# Side-chain replacements in a minibinder for a Fic family toxin

A single tryptophan stands out among the helices and loops of the binding site on the target, the toxin component of a Fic family toxin-antitoxin system from Actinacidiphila glaucinigra. Every structure and binding outcome described here comes from computation rather than measurement.

Target sequence: MSNEQPDHLHLEVPWLLQLAEQITGDPQANDFGPLFAAVSRHSAVAMGRDVYGSLWLKAGALLETLSRLRTLEHSNRQFALMAAIAFLQVNGHSVNFPPKEAAILVRDVAEGDKSVVDAARALRDWAAT

Starting binder: DDDDDDDEDDEEEEVDRIAMKLIQKFNQLFGRLLRFAKENDGGKGSPEILFSLIKIFAAFFNAFLDKVWKKLFDDDD

Co-folded model of the target and the binder:
């Protein structure tokens, strides 16, 4: 049992579904697997430590997983970004994302040109402004 | 030379700057609502209230990005 302060609020599948419901057209969730993968990944613990050791890395893991694995019939890139930023904001970090740069980041992550670490840096930089 | 390119990028930058200011204003309001909700529920925030705030965030995010995203990228995903 850990005595460390568990001050991170992790997303859960019902919360992800609530986010997706707000997307224009309410796209059908055709594969729930990526939702469970994203939840398990960003909250993962190994050898008593968070696998993703910062909120920024956890948000990057959400973004990468949901942008590369199709949950919804459409708008998965928007969904991935929405989830990552929602996670940061419920944990007290306002992310003032420039929409064009955010769209480019999500595209690059989804296509494999950027990784969790790249996404974490961008999100952190946007929160610092 | 008939390439129409740079002037359109200037208009996208202006839209992006205006959009950024709207995001900043929303984030300021959302942050105050989140803090208020947590303080009124013993500092934790009830799951029901957090769900409502997440739905408000998602509605703003979608309405904003759906409109701005299409103008910036002409994306029809």
């Amino acid at each position: 049992m850990s005595n460390e302060q568990p001050d991170h609020l992790h997303l859960e599948v019902p919360w992800l579904l609530q986010l997706a419901e707000q997307i224009t057209g309410d796209p059908q969730a055709n594969d729930f697997g990526p939702l469970f993968a994203a939840v398990s990944r960003h909250s993962a613990v190994a050898m008593g430590r968070d696998v993703y050791g910062s909120l920024w890395l956890k948000a990057g893991a959400l973004l990468e997983t949901l942008s590369r694995l199709r949950t919804l019939e459409h708008s998965n890139r928007q969904f991935a970004l929405m989830a990552a930023i929602a996670f940061l904001q419920v944990n007290g970090h306002s992310v003032n994302f420039p929409p064009k740069e955010a769209a480019i980041l999500v595209r690059d992550v989804a296509e494999g040109d950027k990784s969790v670490v790249d996404a974490a840096r961008a999100l952190r930089d946007w929160a610092a402004t | 030379d008939d390439d129409d390119d740079d002037d359109e990028d200037d208009e996208e930058e202006e839209v992006d700057r205006i959009a950024m200011k709207l995001i900043q204003k929303f984030n300021q309001l959302f942050g105050r609502l989140l803090r208020f909700a947590k303080e009124n529920d013993g500092g934790k925030g009830s799951p029901e209230i957090l769900f409502s705030l997440i739905k408000i965030f998602a509605a703003f995010f979608n309405a904003f990005l759906d409109k701005v995203w299409k103008k910036l990228f002409d994306d029809d995903d």

The 77-residue binder has two helices. The first lies along the target stretch from Ser94 to Lys100, and the second runs from target Trp15 past Gln22 to Ala103. Each round alters the reference, meaning the best design so far.

1. Ile54Pro is predicted to be highly unfavorable for binding. Binder Ile54, in the second helix, rests against target Trp15, Leu19 and Val90, whereas the variant has no reliable bound model. Proline lacks the amide hydrogen that a helix needs, so it probably distorts the backbone as well as shrinking this hydrophobic contact.

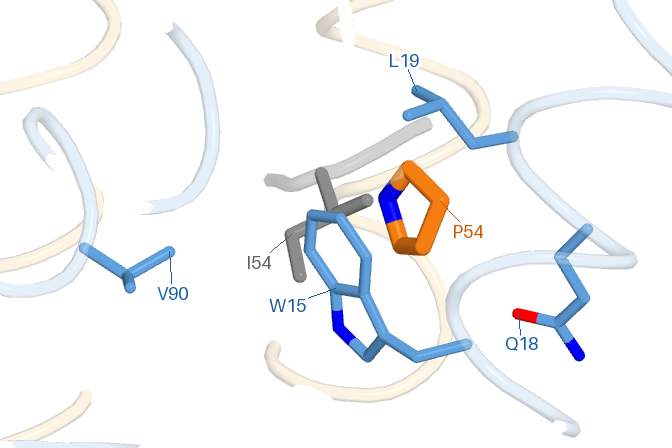
Ile54Pro near target Trp15, Leu19 and Val90, with the old side chain gray, the new one orange and target residues blue. Only one of the repeated predictions is pictured each time, with dashes for its possible hydrogen bonds; the description keeps to bonds found in a majority of the models.

2. Between the reference and the variant carrying Ile23Val, Gln24Asn and Phe73Trp, the predicted better binder is the reference, by far. The original residues touch target Asn96, Phe97 and Pro99 (position 23), Asn96 (24) and Ala103 (73). The variant cannot be placed confidently, and either the shortened side chains or the bulkier ring could be responsible.

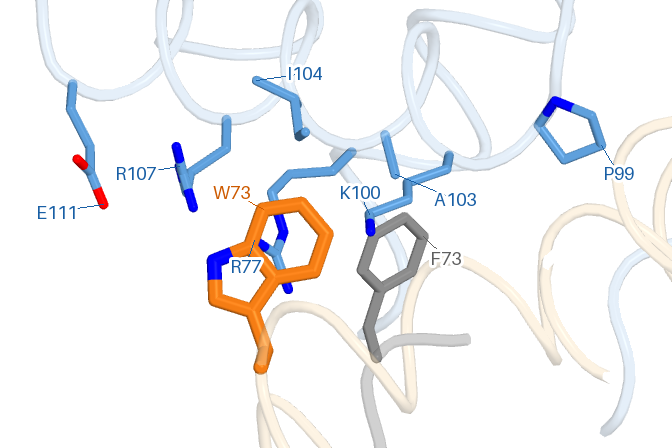
Phe73Trp, overlaid on the earlier pose, near target Ala103, Ile104 and Arg107.

3. The computed verdict on Glu12Asp, Trp69Phe, Asp76Asn and Asp77Ala is improved binding, and this variant becomes the reference. Binder Trp69 touches target Leu81 and Ala103; phenylalanine keeps both and adds Arg77, Gln78 and Val106. Positions 12 and 77 give up salt bridges to target Lys100 and Arg77, while 76 makes no lasting contact either way. The smaller ring may seat better, but no replacement is tested alone.

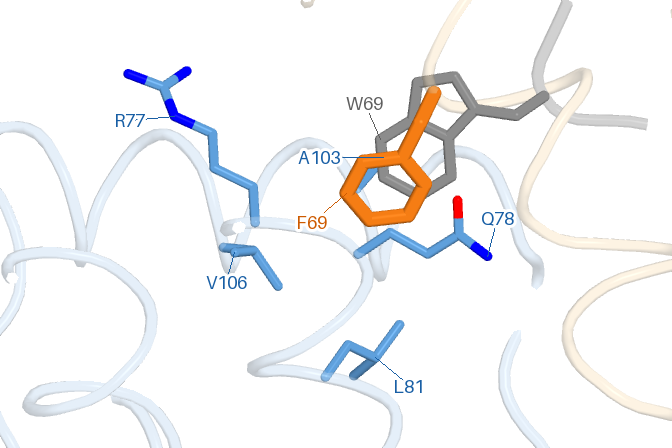
Trp69Phe, with the old binder overlaid on the new pose, near target Arg77, Leu81 and Ala103.

4. The Asp16Tyr variant is a stronger predicted binder than the reference and succeeds it. Aspartate, in the first helix, only grazes target Pro99 and Lys100. Tyrosine lies against Lys100, and binder Met20 gains contact with Pro99. A lysine offers a hydrocarbon stem as well as a charge, which may explain why a ring suits this position.

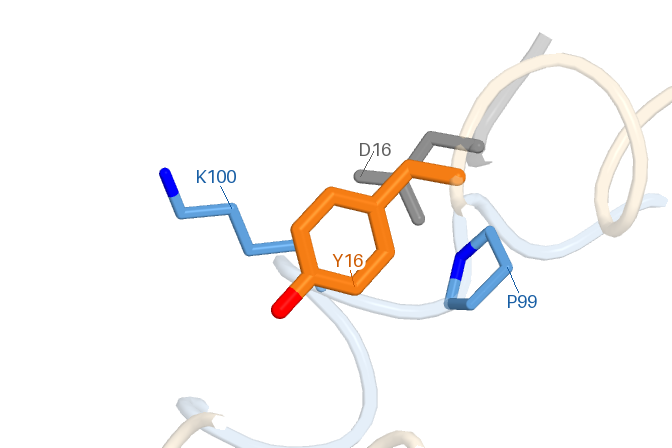
Asp16Tyr beside target Pro99 and Lys100.

5. Leu72Val is very unfavorable in the prediction. Leucine, late in the second helix, meets target Lys100, while the shorter valine meets Ala103. Distant contacts with target Trp15, Leu19 and Val90 also disappear, suggesting that the whole binder shifts.

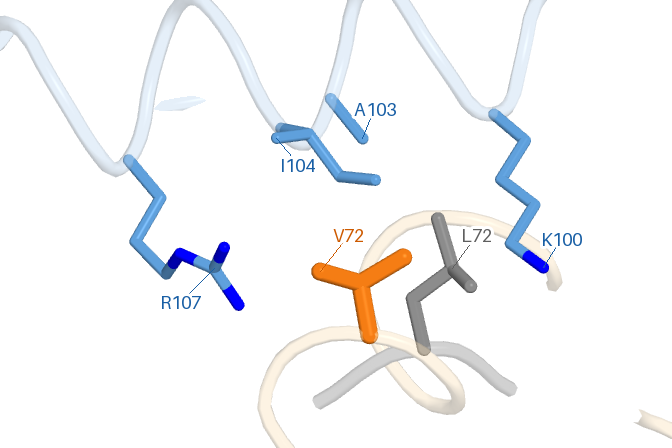
Leu72Val near target Lys100 and Ala103.

6. Set against the Phe30Trp, Leu50Tyr, Phe57Asp and Asn62Phe variant, the reference is expected to bind far better. The original residues contact target Gln89 (position 30), Trp15 (50) and the hydrophobic patch around Met82 (57), while Asn62 hydrogen-bonds to Gln22, Thr24 and Gln78. No dependable complex emerges. Phenylalanine cannot make those bonds and aspartate brings charge to a nonpolar patch, but their effects cannot be separated.

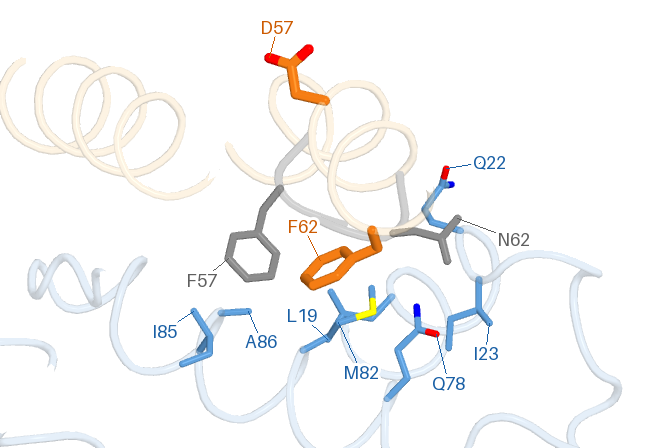
Asn62Phe and Phe57Asp, overlaid on the earlier pose, near target Gln22, Gln78 and Met82.

7. For Phe30Tyr, Ala58Leu, Leu72Trp and Ala77Asn, the modelled verdict is greatly reduced binding. All four enlarge residues that already touch the target: at Gln89 (position 30), Leu19 and Gln22 (58), Lys100 (72) and the Asn76 backbone (77). Crowding is plausible, though without a credible bound structure it cannot be located.

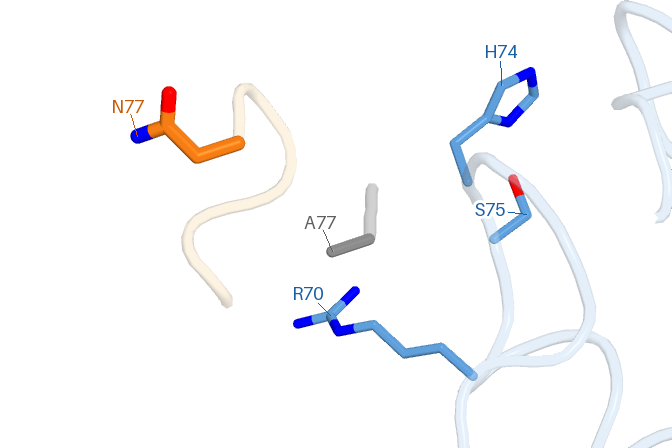
Ala77Asn, overlaid on the earlier pose, near target His74 and Ser75.

8. The variant with Leu22Gln, Gln24Lys and Gly31Asp is about equal to the reference in predicted binding and is not kept. Binder position 22 stays clear of the target, Lys24 touches target Asn96 as glutamine does, and Asp31 merely brushes target Ser94. The interface hardly changes.

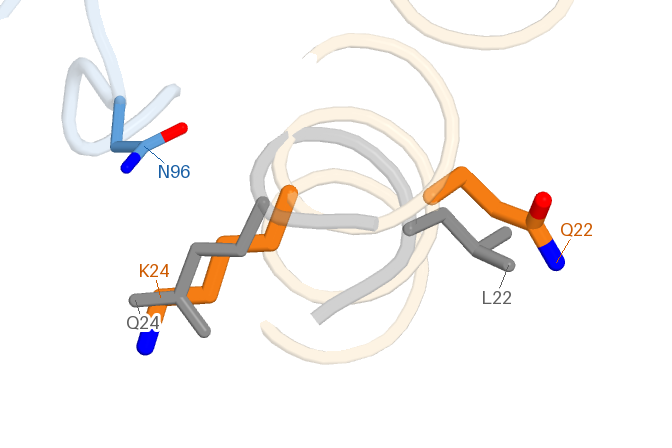
Gln24Lys and Leu22Gln, shown with target Asn96.

9. Asn62Ser is computed to be unfavorable. Midway along the second helix, serine retains the hydrogen bonds to target Gln22 and Thr24 but loses the bond to Gln78 and the contact with target Ile23. It seems too short to bridge both sides of this polar site.

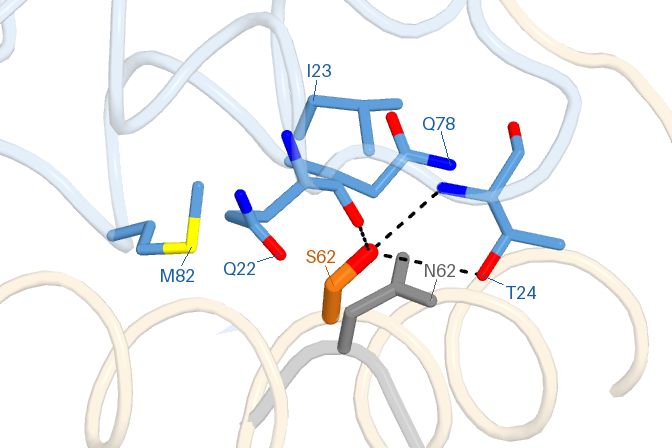
Asn62Ser among target Gln22, Ile23, Thr24 and Gln78.

10. Of the reference and the Ile23His, Ile54Asp, Lys55Asn and Asn62His variant, the reference is much the better predicted binder. Polar groups replace isoleucines facing target Phe97 and Pro99 (position 23) and Trp15, Leu19 and Val90 (54). The side chain against target Gln18 shortens, and a ring replaces the hydrogen-bonding Asn62. With no trustworthy placement, the blame remains unassigned.

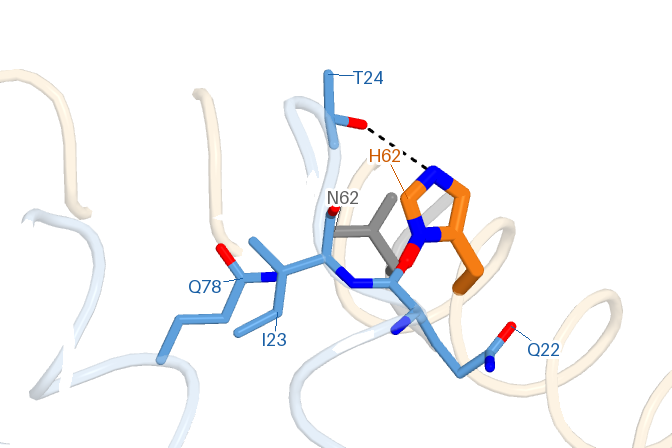
Asn62His near target Gln22, Thr24 and Gln78.

11. The prediction for Ile54Met, Asn62Gln, Phe69Met and Phe73Gln is sharply reduced binding, with no convincing complex. Flexible chains replace the isoleucine at target Trp15 and both rings flanking Ala103, while the amide that bonds to Thr24 and Gln78 moves one carbon outward. Shape may matter here even where polarity is conserved.

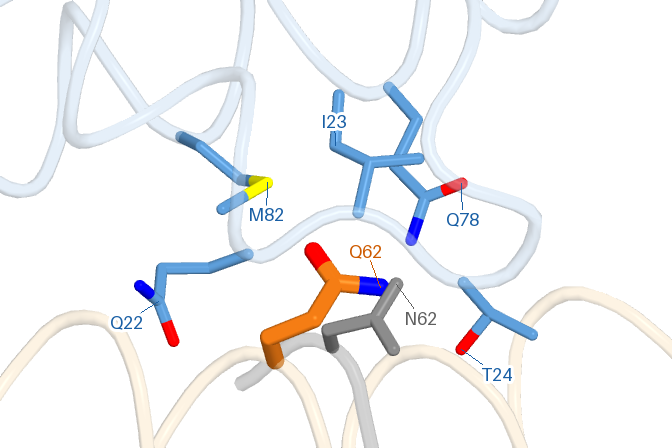
Asn62Gln near target Gln22, Thr24 and Gln78.

12. The Lys38Tyr, Lys55Leu and Phe57Ser variant is expected to bind more strongly and becomes the reference. Tyr38 skims target Val90, as lysine does, and also Leu9. Leu55 keeps target Gln18 and adds Leu19. Ser57 trades packing on target Leu19, Met82, Ile85 and Ala86 for a hydrogen bond to Gln89, and binder Ile54 gains Ala86 and Gln89. Removing the ring may let the helix settle differently, although the three replacements share the result.

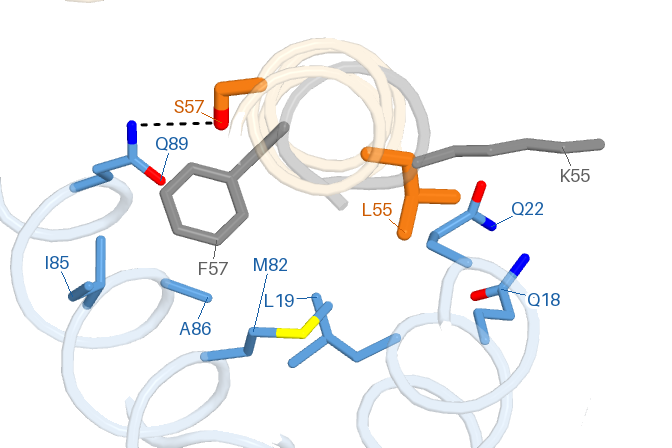
Phe57Ser and Lys55Leu near target Gln18, Leu19, Met82 and Gln89.

13. Arg35Thr, Glu48Tyr and Val68Tyr together are strongly unfavorable in the model, which finds no secure placement. Binder Arg35 makes no steady contact and Glu48 scarcely reaches target Trp15, but Val68 sits against target Pro99. A ring might crowd that spot, though this is not tested alone.

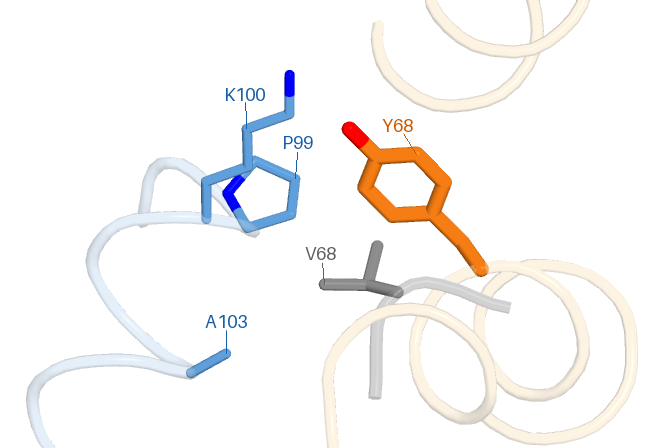
Val68Tyr near target Pro99, Lys100 and Ala103.

14. Between the reference and the Gly31Asp variant, neither is clearly the better predicted binder, so the reference stays. Glycine lightly touches target Ser94 and aspartate hydrogen-bonds to it, while binder Phe69 loses target Val106. A new bond may bring little when both partners could bond to water instead.

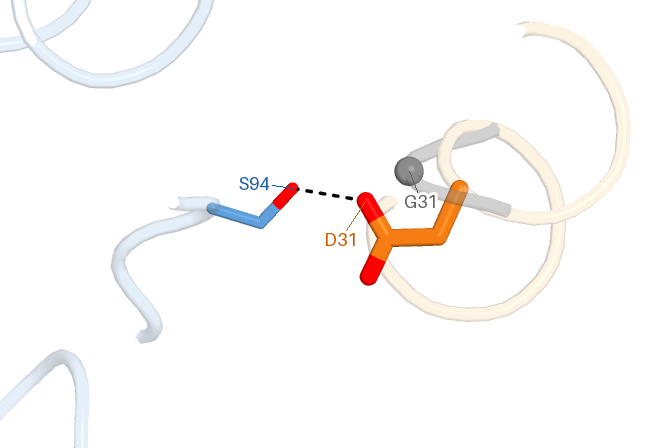
Gly31Asp beside target Ser94.

15. The computed verdict on Leu65Glu is greatly reduced binding. Leucine nestles among target Gln78, Leu81 and Phe97, whereas the glutamate variant cannot be reliably positioned. Burying a charge in this largely hydrophobic pocket is the likely cost.

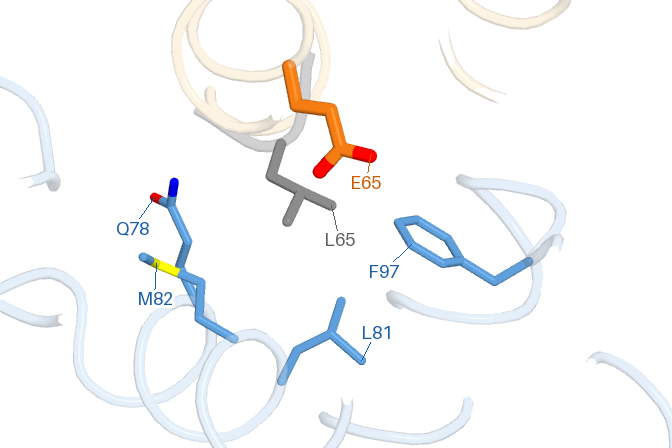
Leu65Glu among target Gln78, Leu81 and Phe97.

16. The Leu55Asn variant is a far weaker predicted binder than the reference. Leucine covers target Gln18 and Leu19; with asparagine, no confident complex forms. Since the earlier lysine also reaches Gln18, the position seems to need a stretch of hydrocarbon that asparagine lacks.

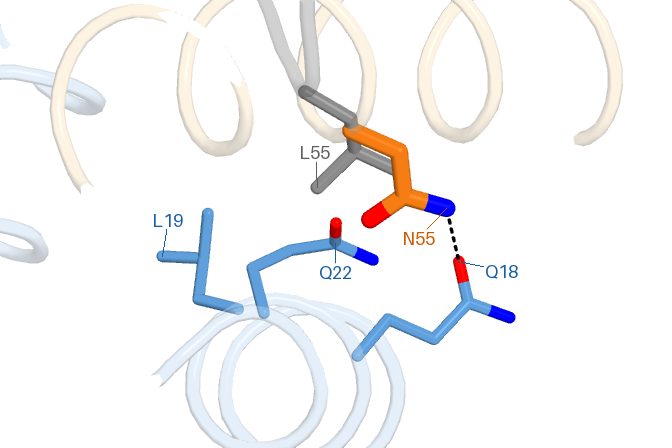
Leu55Asn near target Gln18, Leu19 and Gln22.

17. Ser57Thr is modelled as unfavorable. Both residues hydrogen-bond to target Gln89, so the contacts do not explain the difference. Threonine's branching, which helices tolerate poorly, is one possibility.

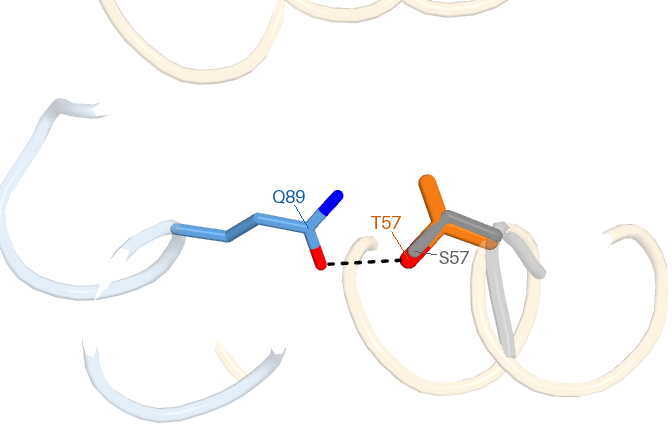
Ser57Thr beside target Gln89.

18. Comparing the present reference with its Asn62Ser variant, the prediction favors the reference by a wide margin. Serine still bonds to the backbone of target Gln22, and a backbone-mediated bond to Gln78 appears, but Thr24 and target Ile23 are lost. The bond from binder Ser57 to target Gln89 also goes. The penalty exceeds that of round 9, suggesting that this design depends more heavily on the asparagine.

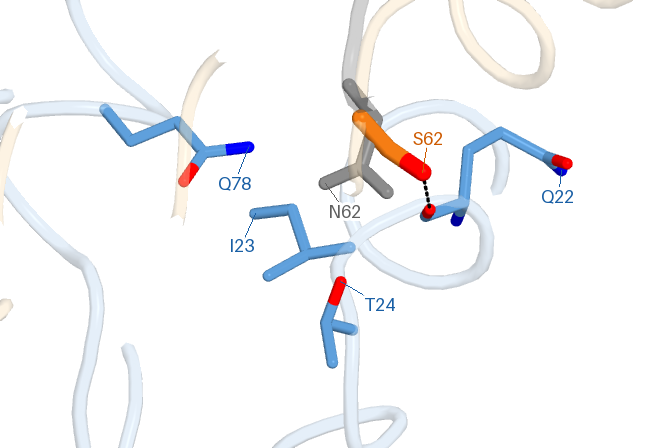
Asn62Ser near target Gln22, Ile23, Thr24 and Gln78.

The best design overall is that of round 12, with a confidently modelled interface and far better predicted binding than the start. It carries Glu12Asp, Asp16Tyr, Lys38Tyr, Lys55Leu, Phe57Ser, Trp69Phe, Asp76Asn and Asp77Ala.

Final binder: DDDDDDDEDDEDEEVYRIAMKLIQKFNQLFGRLLRFAYENDGGKGSPEILFSLILISAAFFNAFLDKVFKKLFDDNA

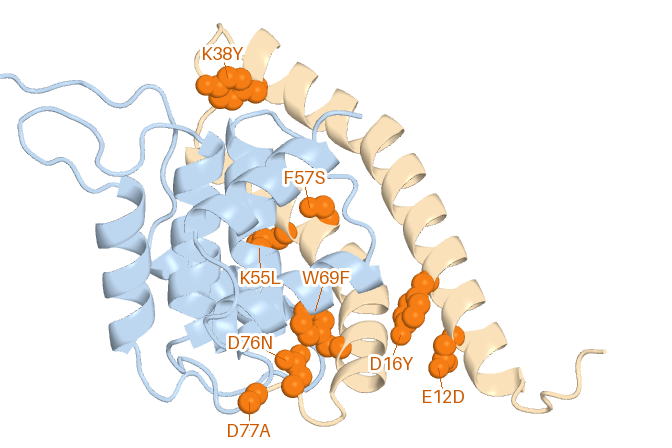
The final complex, with the target pale blue, the binder pale orange and side chains that differ from the start as orange spheres.

For this target, the predictions favor a hydrophobic second helix with precisely placed polar groups. Single replacements support leucine at binder position 55 against target Gln18 and Leu19, at 65 against Leu81 and Phe97, and at 72 against Lys100. They also favor Tyr16 over aspartate beside target Lys100, Asn62 over serine between Thr24 and Gln78, and Ser57 over threonine at Gln89. Binder Ile23, Ile54, Ala58, Val68, Phe69 and Phe73 supply further nonpolar packing, though the evidence for their exact identities comes mostly from combined changes. Positions 22, 24 and 31 appear tolerant. The predictions disfavor proline within the second helix, charge in the pocket at 65, shorter side chains at 55, 62 or 72, and enlarging several interface residues at once.